Biochemist: A histidine sits among charged and greasy side chains on the helical face of our target, a CARD domain-containing protein from Plectus sambesii.

The target sequence is MDEINKRTLQLSTEMLVNDLLLSEAGIYAEMEAIPKINELLNQVEQKEKNESRKAAVEYLLAELQQFSNAAYHIFMDAIEKTGQKDIADKIIKEIRPNAVHLVLQEKKAKSG

The starting minibinder is SEEDRKRKEHIKQLKELYRKTKNPKQKKFLKDIIKALEKKDKSEAYVLIFRVGRAGYEDLHNEIIEIIFN

Predicted starting complex, target first:
Amino acid sequence: MDEINKRTLQLSTEMLVNDLLLSEAGIYAEMEAIPKINELLNQVEQKEKNESRKAAVEYLLAELQQFSNAAYHIFMDAIEKTGQKDIADKIIKEIRPNAVHLVLQEKKAKSG
Amino acid sequence: SEEDRKRKEHIKQLKELYRKTKNPKQKKFLKDIIKALEKKDKSEAYVLIFRVGRAGYEDLHNEIIEIIFN
């Protein structure tokens, strides 16, 4: 995925680790639409069961960055569709604008 | 205020981009973003900008970002 989407996930990690529900909200079924995601979702689900929801969220967010921009958008839609729109809204309205700012600052530093 | 000056300049640049844009769906996104900025509704504008990217209009998304965040 592009740098804006990667940075948005990175800045969102603390909130998502604290607040994002996985199996309890039914998010895995909504994320199955992501191409080639099944192996990752199986690993995330096992981490949730065997370790913790927080560990599973950390692992999911780290590995998801290797997927497409479409995967990012399906993930954001999955959060909203599983009754967690307040989390999605915070990412879109507050965190993503900050991620854009940082990415643009980094581009200026490399160009200038 | 300086913030109002920047907002008006961003609106001006987005209106110019609107005139150059041919795709009807892209023009609608630009129109709605311009309206949000005219209402001083930054949250609505950020949601609409995100939706441009979600629709797959990555070039348009990046052009809007360059206007509003630079």

Structural biologist: Its third and fourth helices cover that face, including the target's His73. All structures and binding effects here are computed, not measured. Mutations are always in the binder, and the residues they contact are the target's.

Biochemist: Binder Tyr46 rests on Pro97, Glu66 grazes Leu104, and Phe69 covers Pro97, Val100 and Leu104. Are Tyr46Glu, Glu66Trp and Phe69Trp tolerated together?

Structural biologist: No, predicted affinity drops sharply, and no reliable pose emerges. Two bulky indoles may crowd this greasy patch, or glutamate may suit proline poorly.

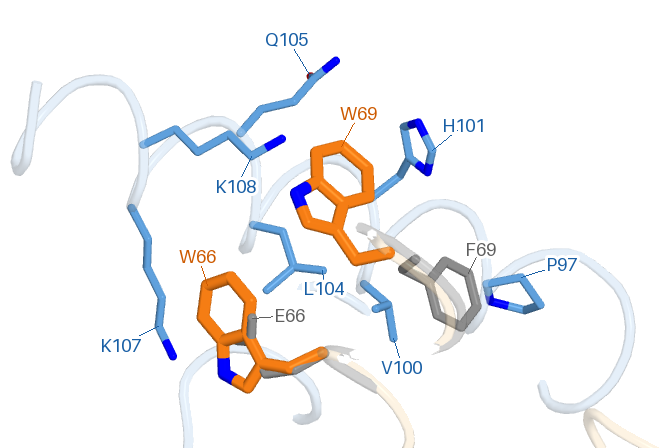
Phe69Trp and Glu66Trp overlaid on the parent's pose near target Pro97, Val100 and Leu104, with old side chains gray, new ones orange and target residues blue. These views use one predicted model apiece and draw its polar contacts as dashes; some don't hold up in repeat predictions, and the text doesn't count them.

Biochemist: Ser43 touches Lys93; Phe50 touches His73, Met76, Ile92 and Arg96; Ile65 touches Val100 and Leu104. Describe the effect of Ser43Trp, Phe50Glu and Ile65Met.

Structural biologist: Predicted affinity falls. Trp43 keeps Lys93, Glu50 keeps Ile92 and pairs with Arg96, and Met65 meets Ile4 and Val100. Binder Val47 loses its packing, which may outweigh the new salt bridges.

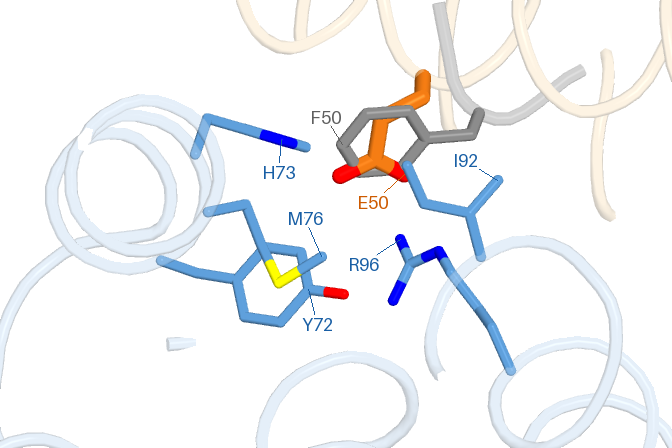
Phe50Glu beside target His73, Met76, Ile92 and Arg96.

Biochemist: Glu58 hydrogen-bonds to target Asn69, and His61 to Arg96. Could Glu58Gln with His61Tyr tighten the hold?

Structural biologist: No, the modelled hold is far looser, with no dependable pose. Tyrosine may be too large here, though either mutation could be responsible.

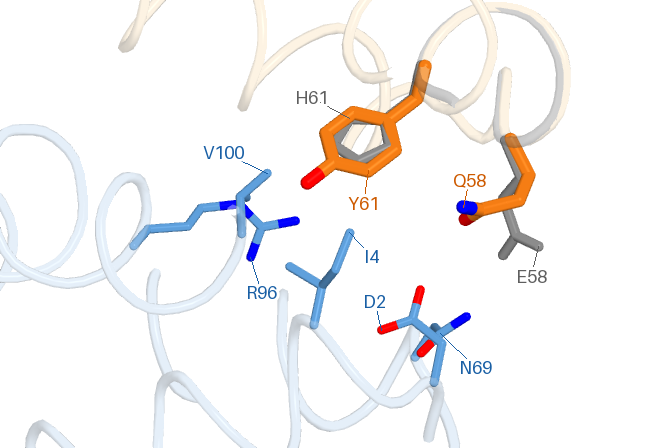
His61Tyr and Glu58Gln overlaid on the parent's pose near target Asn69 and Arg96.

Biochemist: Val47 lies against Ile92 and Lys93. Is Val47Ile likely to gain or lose affinity?

Structural biologist: Likely neither, so the parent stays. Isoleucine touches the same pair, and its extra carbon apparently adds little.

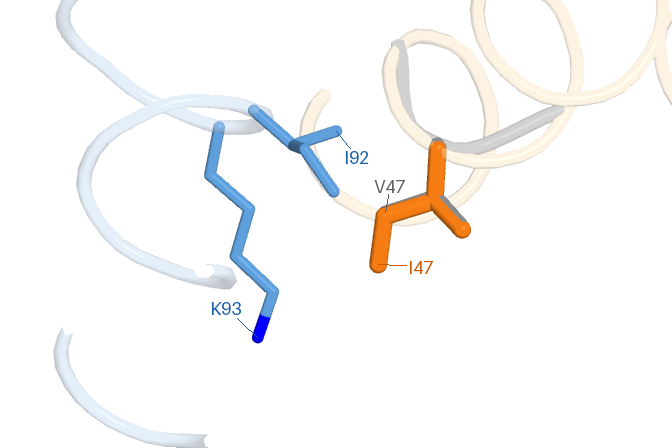
Val47Ile against target Ile92 and Lys93.

Biochemist: Is Phe50Asp tolerated, replacing the ring that touches His73, Met76, Ile92 and Arg96?

Structural biologist: Yes, and predicted affinity even improves, making this the parent. Asp50 keeps only Ile92, but binder Arg51 and Arg54 now form salt bridges with Glu80, and Arg54 reaches Met76. Removing the ring may let those arginines settle against the target.

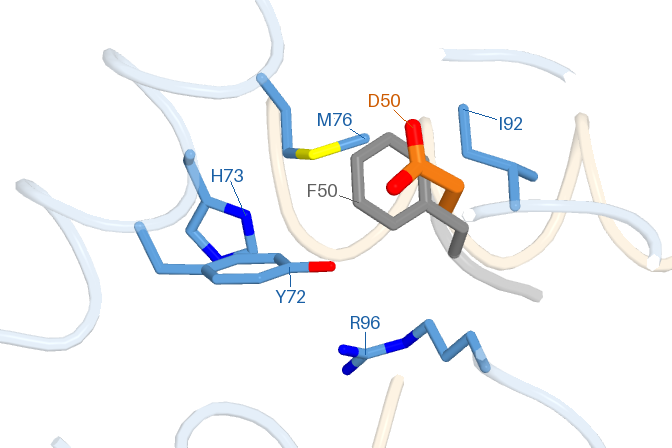
Phe50Asp among target His73, Met76, Ile92 and Arg96.

Biochemist: Phe69 now sits on Pro97 and Val100. What does Phe69Met do?

Structural biologist: Predicted affinity falls steeply. The pose shifts, taking Met69 to Ile4, Val103, Leu104 and Lys107, and binder Gly53 loses its backbone hydrogen bond to His73. In this parent, the ring probably helps fix the binder's position.

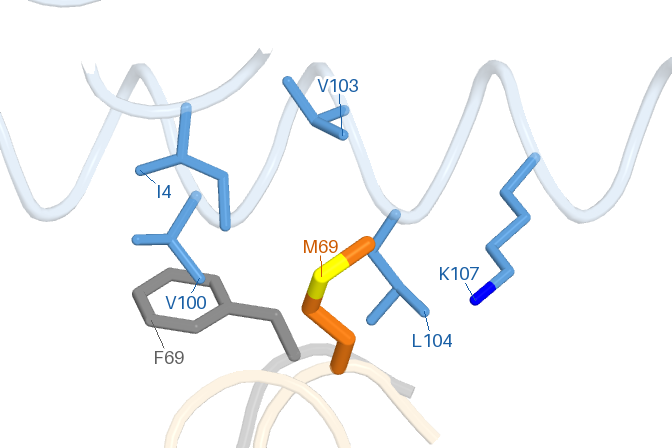
Phe69Met near target Ile4, Val103, Leu104 and Lys107, with the old binder laid onto the new pose.

Biochemist: Lys42 has no lasting contact, Val47 touches Lys93, and His61 brushes Arg96. Could Lys42Tyr, Val47Ile and His61Gly tighten the hold?

Structural biologist: Yes, the predicted hold is much tighter, and all three carry forward. Ile47 and binder Tyr46 both gain Ile92, while Tyr42 and Gly61 make no lasting contact. Better packing around Ile92 may help, but Val47Ile alone was neutral earlier, so the credit stays shared.

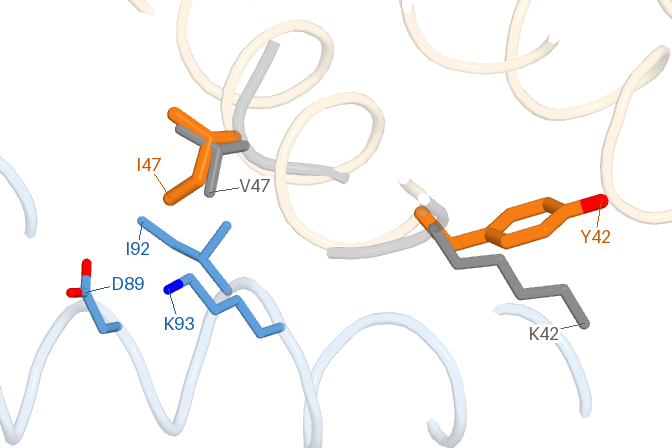
Val47Ile and Lys42Tyr near target Asp89, Ile92 and Lys93.

Biochemist: Tyr46 and Ile47 share Ile92 and Lys93, Tyr46 also reaches Pro97, and Asn70 hydrogen-bonds to Lys108. Assess Tyr46Ile, Ile47Val and Asn70Glu.

Structural biologist: Likely to lose a great deal of affinity. Ile46 misses Pro97, Val47 only grazes Lys93, and Glu70 finds no steady partner. The smaller side chains probably leave this patch underfilled.

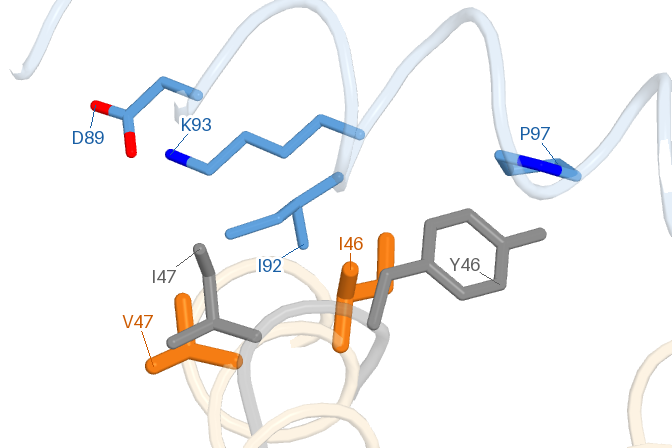
Tyr46Ile and Ile47Val near target Ile92, Lys93 and Pro97.

Biochemist: Ile65 leans on Val100. Is Ile65Leu tolerated?

Structural biologist: Yes, with predicted affinity about unchanged, and the parent stays. Leucine also meets Val100, which seems to accept either branched shape.

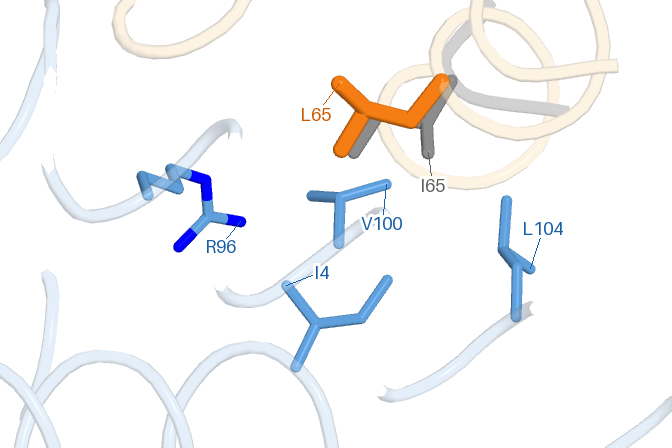
Ile65Leu beside target Val100.

Biochemist: Ser43 contacts Lys93, and Gly53 skims His73. How does affinity respond to Ser43Asn with Gly53Ser?

Structural biologist: It is predicted to fall heavily. Both contacts persist, though binder Tyr46 loses Ile92. The contacts explain little; perhaps a side chain at 53 hinders close approach.

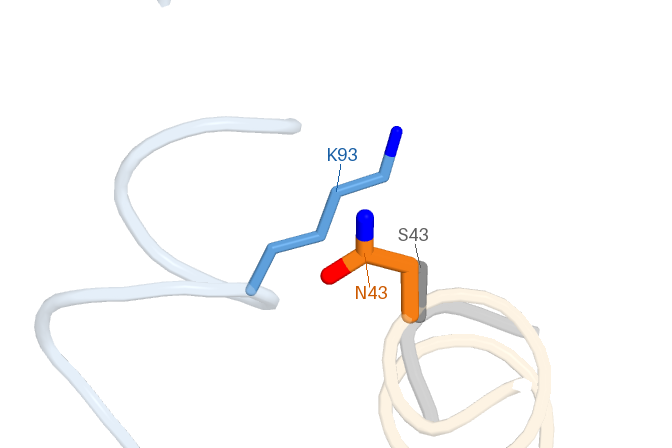
Ser43Asn beside target Lys93.

Biochemist: Besides Gly53 near His73 and Ile65 on Val100, Phe69 touches Pro97, Val100 and His101. Could Gly53Ala, Ile65Gln and Phe69Tyr strengthen the grip?

Structural biologist: No, the computed grip is far weaker. Ala53 still skims His73 and Gln65 adds a hydrogen bond to Arg96, but Tyr69 loses His101 and binder Asn70 releases Lys108. Added polarity may suit the Val100 patch poorly, though no mutation is isolated.

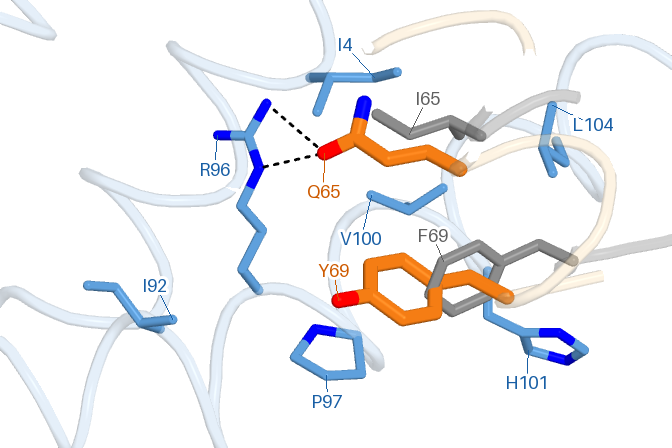
Phe69Tyr and Ile65Gln near target Arg96, Pro97, Val100 and His101.

Biochemist: Arg51 pairs with Glu80, and Ile65 still meets Val100. Assess Arg51Tyr with Ile65Gln.

Structural biologist: Likely to lose affinity. Gln65 again bonds to Arg96, while Tyr51 offers Glu80 only a neutral hydrogen bond, plausibly a poor substitute for a salt bridge.

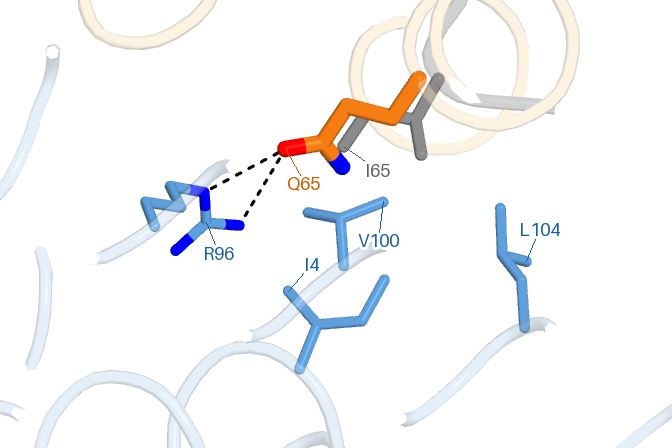
Ile65Gln near target Arg96 and Val100.

Biochemist: Arg54 lies across His73 and Met76, pairing with Asp77 and Glu80. Is Arg54Ile tolerated?

Structural biologist: No, much of the predicted affinity is lost. Ile54 touches His73 and Asp77, but both salt bridges vanish, and binder Tyr46 and Ile47 leave Ile92. This acidic patch appears to need a long, positive side chain.

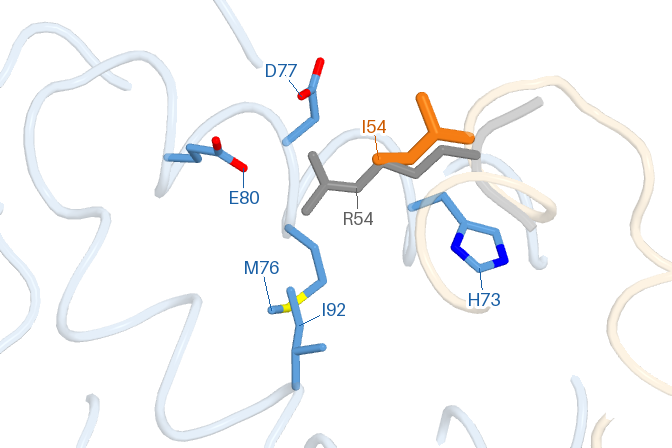
Arg54Ile facing target His73, Met76, Asp77 and Glu80.

Biochemist: Glu16 has no regular partner, Ile47 touches Ile92 and Lys93, and Phe69 touches Pro97, Val100 and His101. Describe the effect of Glu16Lys, Ile47Met and Phe69Met.

Structural biologist: Predicted affinity falls a long way. Lys16 stays unengaged and Met47 keeps both partners, but Met69 holds only His101 and Leu104, and binder Tyr46 loses Ile92 and Lys93. Disturbed packing on both helices may be responsible.

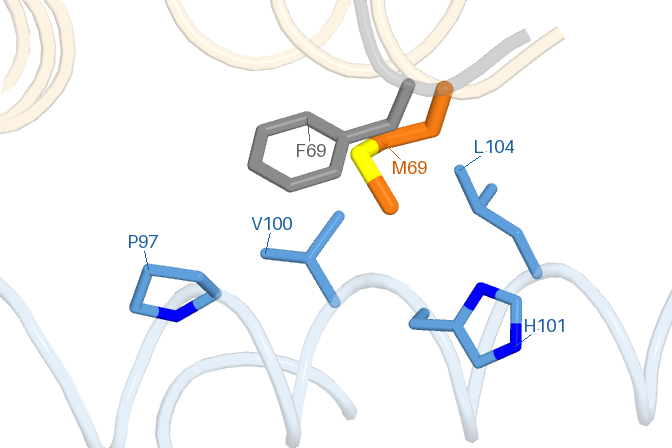
Phe69Met near target Pro97, Val100, His101 and Leu104.

Biochemist: Glu58 bonds to Asn5 and His73, touches target Asn69, and sits near the like-charged Asp2. Could Glu58His tighten the hold, with Ile47Val at the Ile92 and Lys93 contact and Arg51Gly at the Glu80 bridge?

Structural biologist: No, the predicted hold is much looser, and no pose is trustworthy. Trimming packing, deleting a salt bridge and altering a polar network together may be too much.

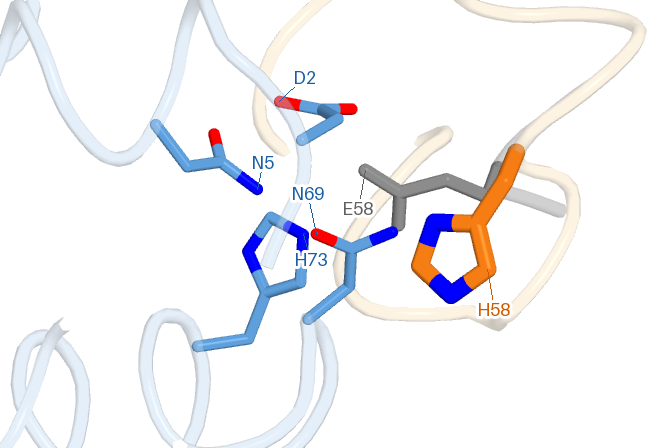
Glu58His near target Asp2, Asn5, Asn69 and His73.

Biochemist: Ser43 touches Lys93, while Asp50 touches Ile92 and lies near the acidic Glu80. Is Ser43Asp with Asp50Glu likely to gain or lose?

Structural biologist: Likely to lose affinity. Asp43 meets Lys93 without forming a salt bridge. Glu50 keeps Ile92 and bonds to His73, but binder Tyr46 loses Ile92. The longer acid may fit less well, although it is never seen alone.

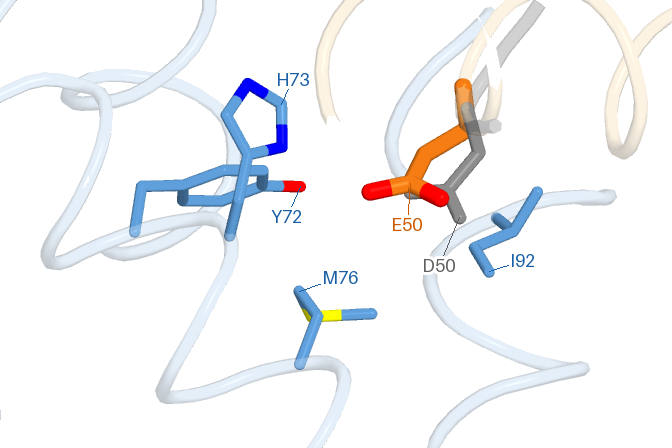
Asp50Glu near target His73, Met76 and Ile92.

Biochemist: Glu58 still bonds to Asn5 and His73 beside Asp2, and Phe69 covers Pro97, Val100 and His101. Are Glu58Asn and Phe69Met tolerated together?

Structural biologist: Yes, and predicted affinity improves, giving a new parent. Asn58 keeps those bonds and adds one to Asp2, replacing a repulsion. Met69 now stays on Pro97 and Val100. Since Phe69Met fared badly before, the neutral amide plausibly helps, but only the pair is shown to gain.

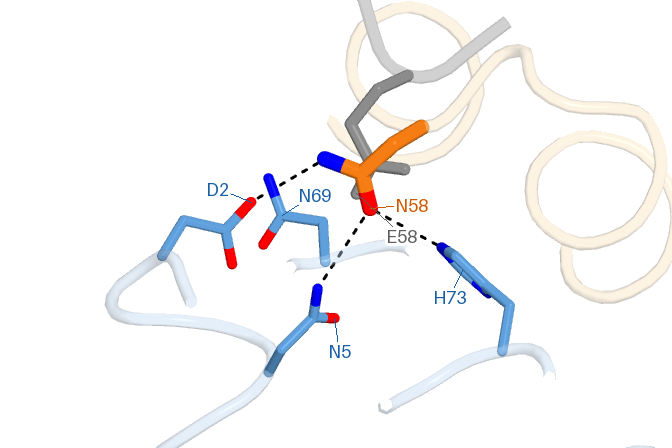
Glu58Asn among target Asp2, Asn5, Asn69 and His73.

Biochemist: Arg54 bridges Asp77 and Glu80, and Asn58 bonds to Asp2, Asn5 and His73. What follows from Arg54Glu with Asn58His?

Structural biologist: Predicted affinity plunges, leaving no credible pose. Glutamate would face two acids, and histidine may not reproduce the amide's bonds.

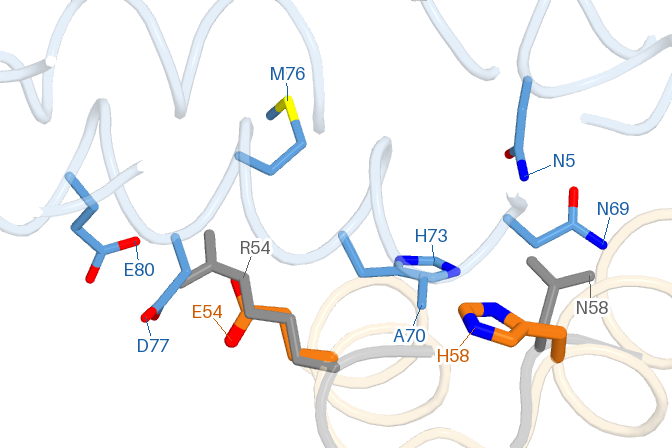
Arg54Glu and Asn58His overlaid on the parent's pose near target Asn5, His73, Asp77 and Glu80.

Biochemist: Which design is best overall?

Structural biologist: The one carrying Lys42Tyr, Val47Ile, Phe50Asp, Glu58Asn, His61Gly and Phe69Met. It has a confidently modelled interface and is predicted to bind far better than the start.

Its sequence is SEEDRKRKEHIKQLKELYRKTKNPKQKKFLKDIIKALEKKDYSEAYILIDRVGRAGYNDLGNEIIEIIMN

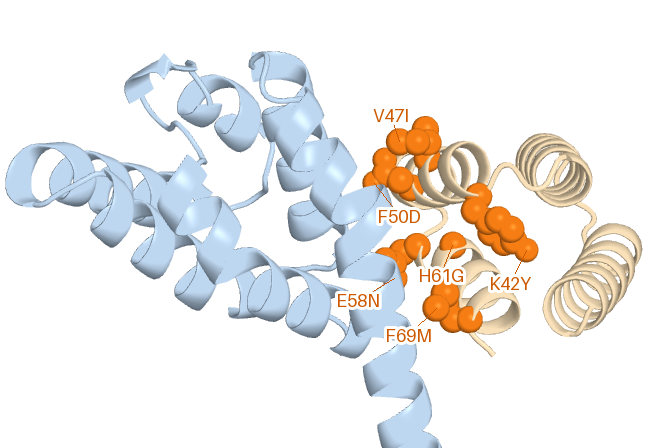
The whole final complex, with the target pale blue, the binder pale orange and side chains that differ from the start as orange spheres.

Biochemist: So what does this target want from a binder?

Structural biologist: The predictions favor arginines at binder positions 51 and especially 54, facing the target's Asp77 and Glu80, with a short aspartate at 50. They favor Tyr46 and Ile47 over Ile92 and Lys93, and asparagine at 58 among Asp2, Asn5 and His73. The Pro97 and Val100 patch suits nonpolar side chains: isoleucine or leucine at 65, and phenylalanine at 69, with methionine succeeding only alongside Asn58.

They argue against removing the positive charge at 54. More tentatively, because these mutations came in combinations, avoid enlarging Ser43 or Gly53, shrinking Tyr46, or placing histidine at 58 or glutamine at 65. An extra hydrogen bond alone is no promise of better predicted affinity.